Target, an EthD domain-containing protein from Chaetothyriales: MSYITMVAYPAVADAKFNLQYYTNNHMQLVTKYWTEYGLLHWRVITFDAGPDGSKPYSVASTMTWKSIEGFQKAMASKSAAELVADLENFSDQPPIFLIGHVAASG

Starting design, an 85-residue minibinder: ENEEEENKKIIKKIIYLLQILQQFVAIQEYQLEEVEAEADDDDDDDEEKEEKKKMIEKLSSAIGFVKILIEKLRKILEKVIKRNQ

The predicted pose of the binder on its target:
Amino acid sequence: MSYITMVAYPAVADAKFNLQYYTNNHMQLVTKYWTEYGLLHWRVITFDAGPDGSKPYSVASTMTWKSIEGFQKAMASKSAAELVADLENFSDQPPIFLIGHVAASG
Amino acid sequence: ENEEEENKKIIKKIIYLLQILQQFVAIQEYQLEEVEAEADDDDDDDEEKEEKKKMIEKLSSAIGFVKILIEKLRKILEKVIKRNQ
């Protein structure tokens, strides 16, 4: 069963996010390290403001895993700690993490 | 002075890393609980039981490593805060 992870970064006032580093450096390391664990693909989303003008998050990534077992291996790997340490190189805000199974697709 | 301002920057960086590492280890612990719950499944064959046992060992080791890193960062934070007082 496919497994999904999402990492979302808050759009608080004066938040700094380096999108170029995230897409060209950080996510490339993710691909390099975690393809062997069944990472199938990722997407980076830059959010628009909602109809009320608010934007609670600025950037998120989604990652699709072949299985939860692959994600568990990634979480057990030394590369996970390296990727966590890399977050400060593109974001001054801690993200939120969302994880779960695909319940349906169309 | 410049040293006091640099110490405040170090404090902010350590707090940032601790926040992220604590979320990360919580994810690892949740995954360990999932594997441990599945290891009690009587329908598993010997190969499946061995694979789950290896995953438990690997996750436990990784959790231990991250917890050591968190503890080291907390001790550094404690020392830097003490110097600013």

The site comprised a helical stretch of the target from Ile68 to Glu88, the Ser91–Pro95 loop, and strand residues including Tyr3 and Phe97. The binder's first helix ran across it, while the second lay near target Gln72 to Ala76. All structures and binding effects described here were computed, not measured. Each step was compared with the template, the best design up to that point.

With p.Lys13Ile, p.Phe24Ala and p.Ile27Leu together in the first helix, the template was predicted to remain by far the better binder. The variant could not be placed reliably. Binder Lys13 had only grazed target Glu88, but Phe24 had covered Met75, Ala80 and Val84, and Ile27 had met Phe71, Met75 and Phe97. Lost hydrophobic contact was a plausible cause, though no single swap could be blamed.

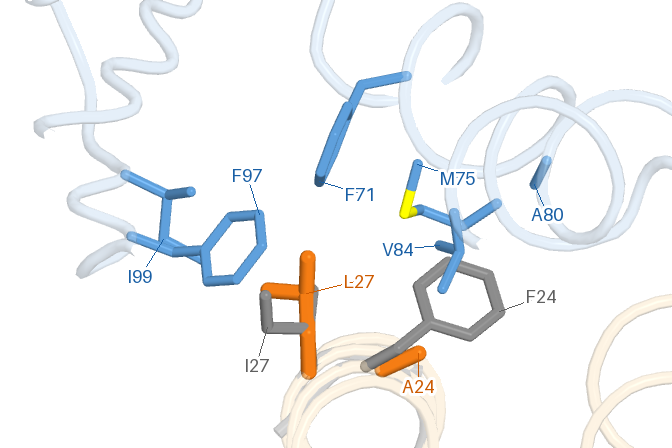
Swaps p.Ile27Leu and p.Phe24Ala, overlaid on the template's pose near target Phe71, Met75, Val84 and Phe97, with old side chains gray, new ones orange and target residues blue. The close-ups each come from a single predicted structure, whose polar contacts are dashed; only those that persist from model to model count as bonds in the text.

Following p.Phe65Met, the binder was expected to hold the target about as tightly as the template, which was retained. Neither side chain at this second-helix position made steady contact with the target.

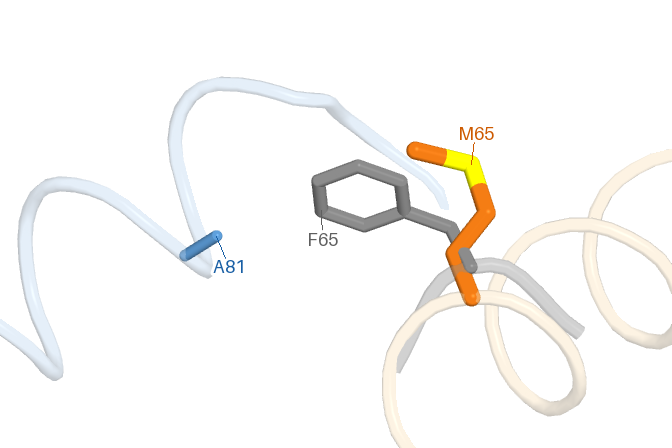
Swap p.Phe65Met near target Ala81.

The swap p.Ala62Leu was classed as strongly affinity-reducing in the prediction. Binder Ala62, in the second helix, had rested against target Ala76, and leucine left the binding mode uncertain. A close approach between two methyl groups probably allowed little extra bulk.

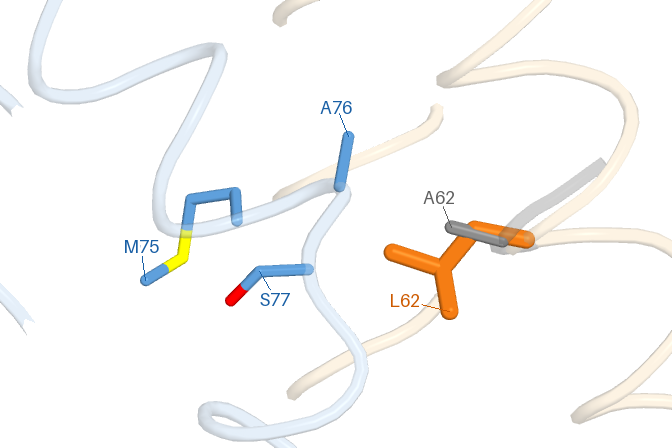
Swap p.Ala62Leu on the template's pose, with target Met75, Ala76 and Ser77.

Against p.Gln23Tyr, the template was modelled as much the stronger binder. Binder Gln23 had hydrogen-bonded to the backbone of target Pro95 and leaned on Phe97. Tyrosine gave no dependable pose, perhaps because its rigid ring could not put a donor where the amide had been.

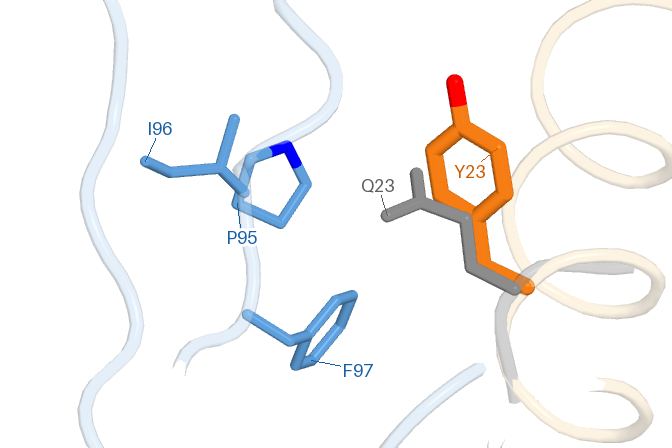
Swap p.Gln23Tyr on the template's pose, with target Pro95, Ile96 and Phe97.

After p.Leu59Ser, predicted binding was far weaker, with no trustworthy placement. Binder Leu59, in the second helix, had lain against target Met75 and Ala76, a nonpolar surface that a small, polar serine would probably cover poorly.

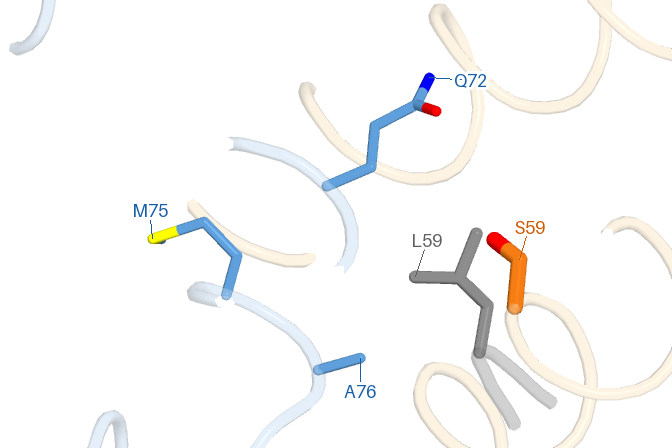
Swap p.Leu59Ser with target Gln72, Met75 and Ala76.

For p.Phe24Trp, the computed verdict was a large loss of affinity. The binding mode became uncertain, suggesting that the indole exceeded the space phenylalanine had occupied among target Met75, Ala80 and Val84.

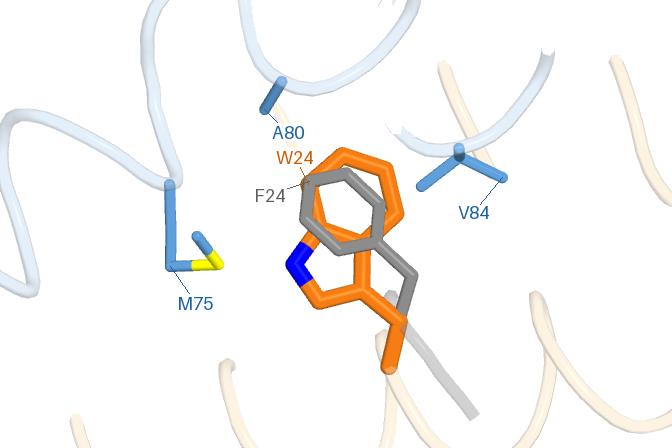
Swap p.Phe24Trp with target Met75, Ala80 and Val84.

Set beside p.Met55Trp, the template was again predicted to bind better, by a clear but smaller margin. Flexible binder Met55 had lain along target Gln72 and Lys73. Tryptophan yielded no reliable pose and may have adapted less well to those long side chains.

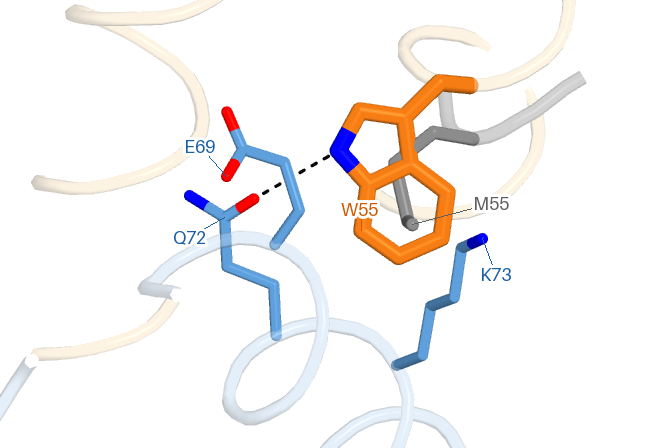
Swap p.Met55Trp with target Glu69, Gln72 and Lys73.

Following p.Gln23Ala, the binder was expected to bind much less tightly, and its position was unresolved. Alanine could neither donate the side-chain hydrogen bond to target Pro95 nor readily reach Phe97. Since both smaller and larger replacements fared badly, glutamine's reach and amide appeared to matter.

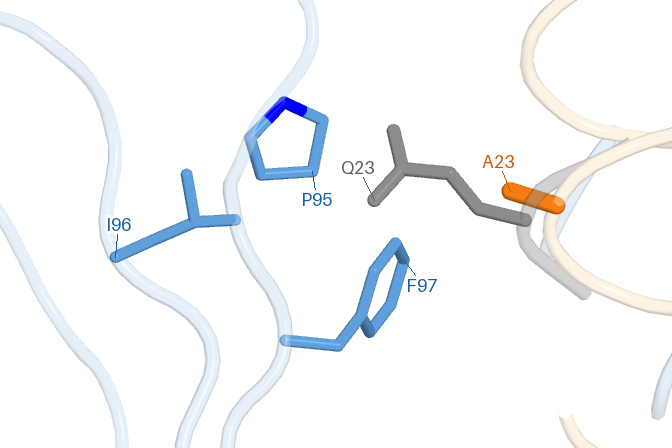
Swap p.Gln23Ala on the template's pose, with target Pro95, Ile96 and Phe97.

The prediction classed p.Ala62Val as sharply affinity-reducing. Like leucine, valine gave no secure placement, implying that even modest growth opposite target Ala76 was too much. Its weaker helix preference may also have contributed.

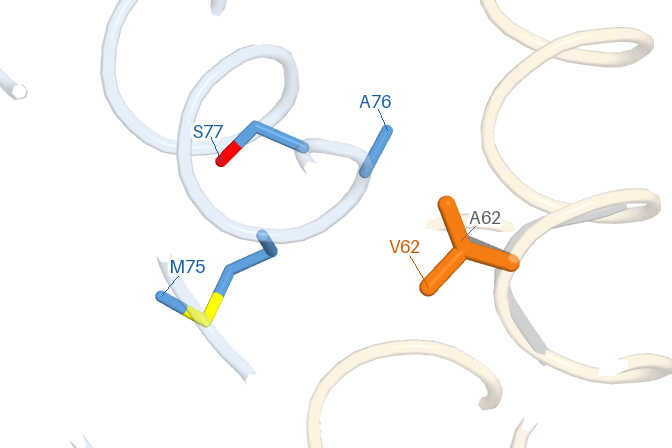
Swap p.Ala62Val on the template's pose, with target Met75, Ala76 and Ser77.

With p.Lys58Met, the template was outperformed by a wide predicted margin. Binder Lys58, in the second helix, had only brushed target Ala76, whereas methionine settled against it. An uncharged chain of similar length could presumably cover that methyl group without the cost of partly burying a charge. This variant became the template.

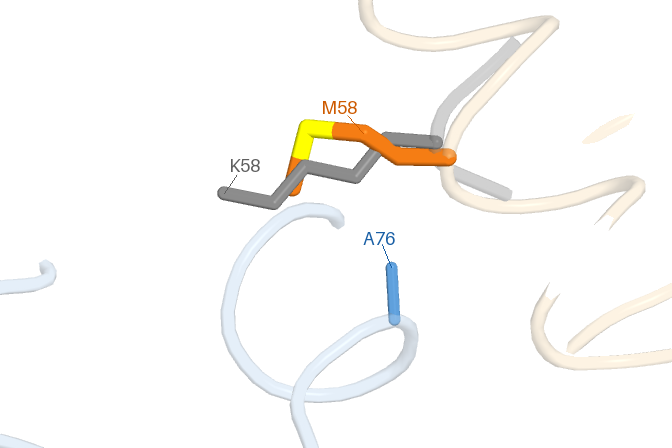
Swap p.Lys58Met with target Ala76.

After p.Phe24Tyr, modelled binding was much weaker. Tyrosine kept the contacts with target Met75, Ala80 and Val84 and added a hydrogen bond to the Met75 backbone, so the contacts alone did not explain the loss. The hydroxyl may have crowded the site or been costly to strip of water.

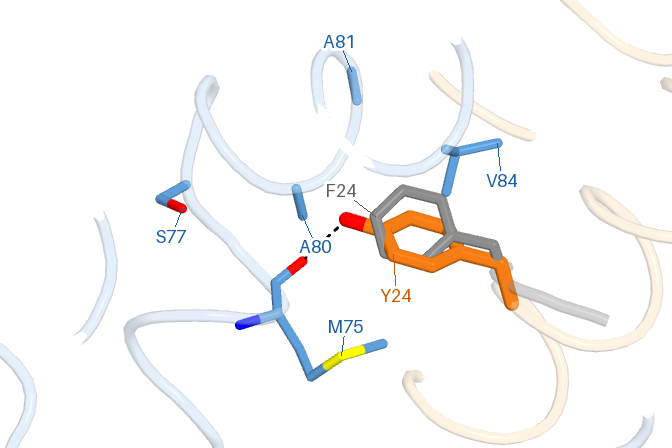
Swap p.Phe24Tyr with target Met75, Ala80, Ala81 and Val84.

The swap p.Leu59Phe was computed to reduce affinity greatly. In this template binder Leu59 touched only target Ala76, while phenylalanine also reached Gln72 and Met75. Wider contact brought no benefit, possibly because the ring disturbed the seating of the second helix.

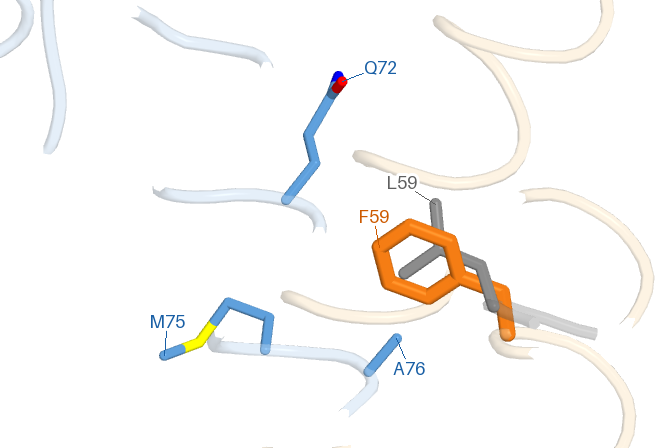
Swap p.Leu59Phe with target Gln72, Met75 and Ala76.

When p.Met58Ile, p.Leu59Lys and p.Ala62Val were combined, the template remained far ahead in predicted binding. All three binder positions had met target Ala76, and the variant could not be positioned with confidence. Valine had already been damaging alone, so the effects of the branched isoleucine and charged lysine stayed unknown.

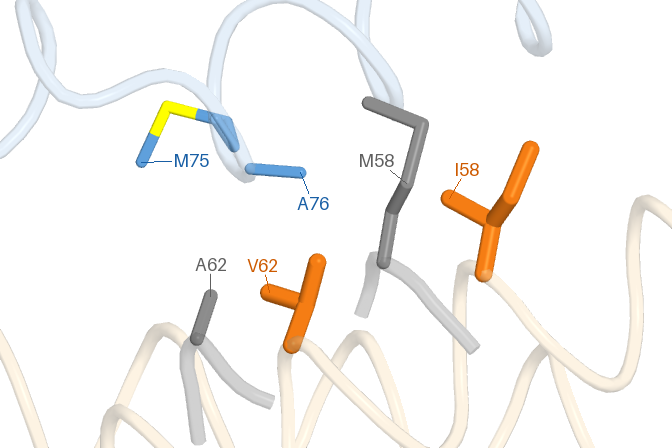
Swaps p.Ala62Val and p.Met58Ile with target Met75 and Ala76.

Following p.Gln19Lys, p.Phe24Pro and p.Leu59Tyr, expected binding fell steeply and no credible pose emerged. Binder Gln19 had touched target Pro94, Phe24 the patch around Val84, and Leu59 the methyl of Ala76. Proline could have disrupted the first helix, and tyrosine resembled the unfavorable phenylalanine at position 59, but these effects were not separable.

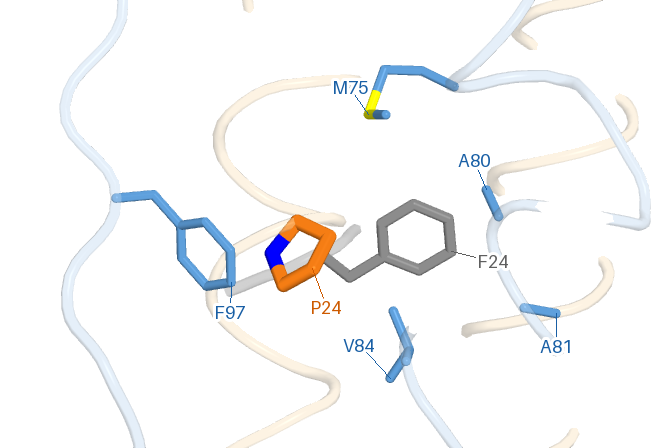
Swap p.Phe24Pro on the template's pose, with target Met75, Ala80, Val84 and Phe97.

The swap p.Phe24Leu was classed as affinity-enhancing in the prediction. Leucine kept target Ala80 and Val84, released Met75 and reached Ala81. Elsewhere, binder Leu17 met target Ala85 and Tyr16 gained a hydrogen bond to the Gln93 backbone. Binder Ile20 lost contact with target Pro95, and binder Glu38 no longer lay close to the like-charged target Glu69. Given the tryptophan and tyrosine results, a smaller hydrophobic side chain seemed to let the helix sit better. The swap joined Met58 in the template.

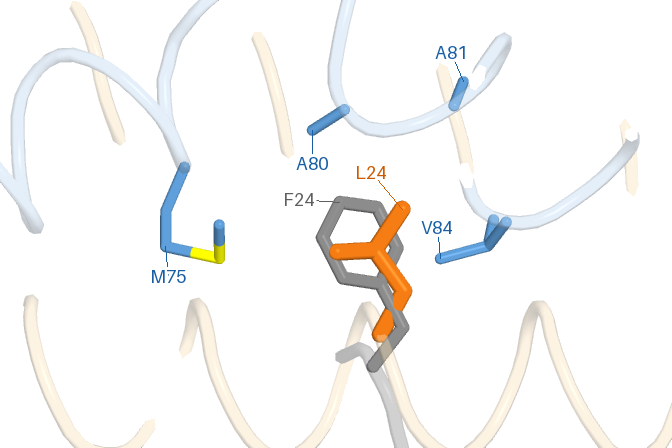
Swap p.Phe24Leu with target Met75, Ala80, Ala81 and Val84.

With p.Leu17Phe, p.Leu21Val and p.Gln31Met, the template was roughly matched in predicted binding and was kept. Binder position 17 moved from target Ala85 to Glu88, and position 21 still only skimmed Val84. Met31 gave up glutamine's hydrogen bonds to target Tyr3 and Gln72 but lay against Ile68, Phe71 and Gln72. Binder Lys13 gained a salt bridge with target Glu88, Tyr16 rearranged its hydrogen bonds, and Leu24 lost target Ala81. Gains and losses may have cancelled.

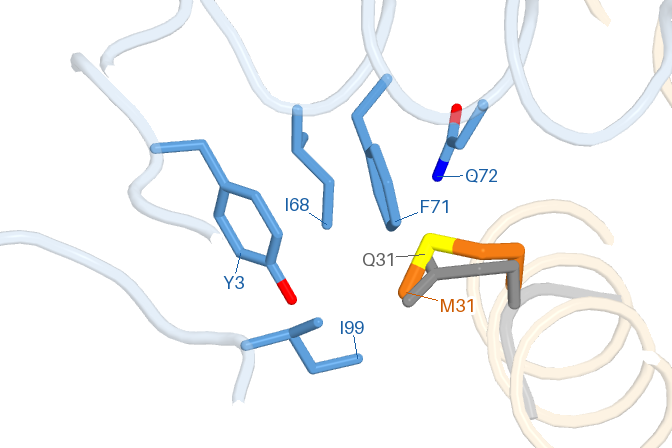
Swap p.Gln31Met with target Tyr3, Ile68, Phe71 and Gln72.

Following p.Tyr16Phe, p.Ile20Val and p.Glu34Gln, the binder was predicted to bind more tightly. Binder Phe16 lacked tyrosine's hydrogen bonds to the backbone of target Ser91 and Gln93, yet lay against Leu87, Glu88 and the loop from Ser91 to Pro94. Val20 preserved isoleucine's contacts with target Val84, Leu87 and Pro94. Position 34 lost a charge but made no steady contact in either form. The hydroxyl thus appeared dispensable, although no swap could be credited alone. All three were carried forward.

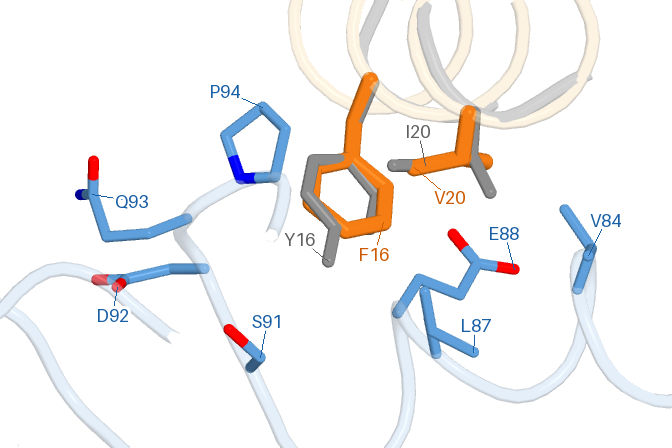
Swaps p.Tyr16Phe and p.Ile20Val with target Val84, Leu87, Glu88 and Ser91 to Pro94.

The best design therefore carried p.Tyr16Phe, p.Ile20Val, p.Phe24Leu, p.Glu34Gln and p.Lys58Met. It was predicted to bind far better than the start, through a confidently modelled interface.

Final sequence: ENEEEENKKIIKKIIFLLQVLQQLVAIQEYQLEQVEAEADDDDDDDEEKEEKKKMIEMLSSAIGFVKILIEKLRKILEKVIKRNQ

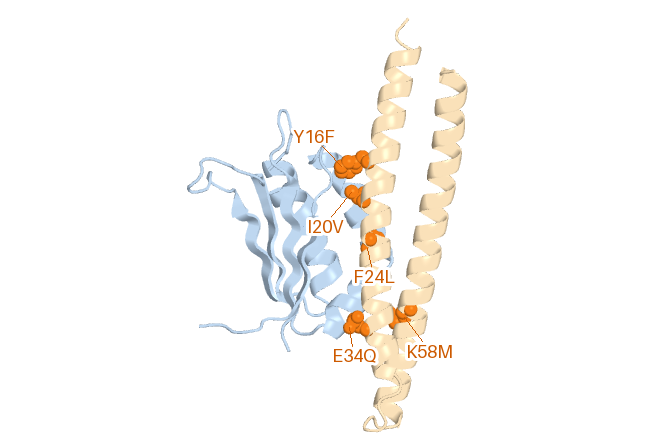
The final complex, with the target pale blue, the binder pale orange and side chains that differ from the start as orange spheres.

Overall, the predictions favored a closely fitted hydrophobic face on the binder's first helix: an aromatic ring at 16 against the target's Ser91–Pro94 loop, aliphatic residues at 20 and 24 around target Val84, and Ile27 against target Phe71, Met75, Phe97 and Ile99. Binder Gln23 supplied a hydrogen bond to the target Pro95 backbone that appeared important. Gln28 and Gln31 added bonds to target Met75, Tyr3 and Gln72, though Gln28 was never varied and Gln31 was replaceable in one combination. On the second helix, the predictions favored flexible Met55 along target Gln72 and Lys73, with Met58, Leu59 and a small Ala62 around target Ala76. They disfavored tyrosine or tryptophan at 24, tryptophan at 55, serine or phenylalanine at 59, added bulk at 62 and loss of the amide at 23. Fit appeared to matter more than extra contacts or hydrogen bonds.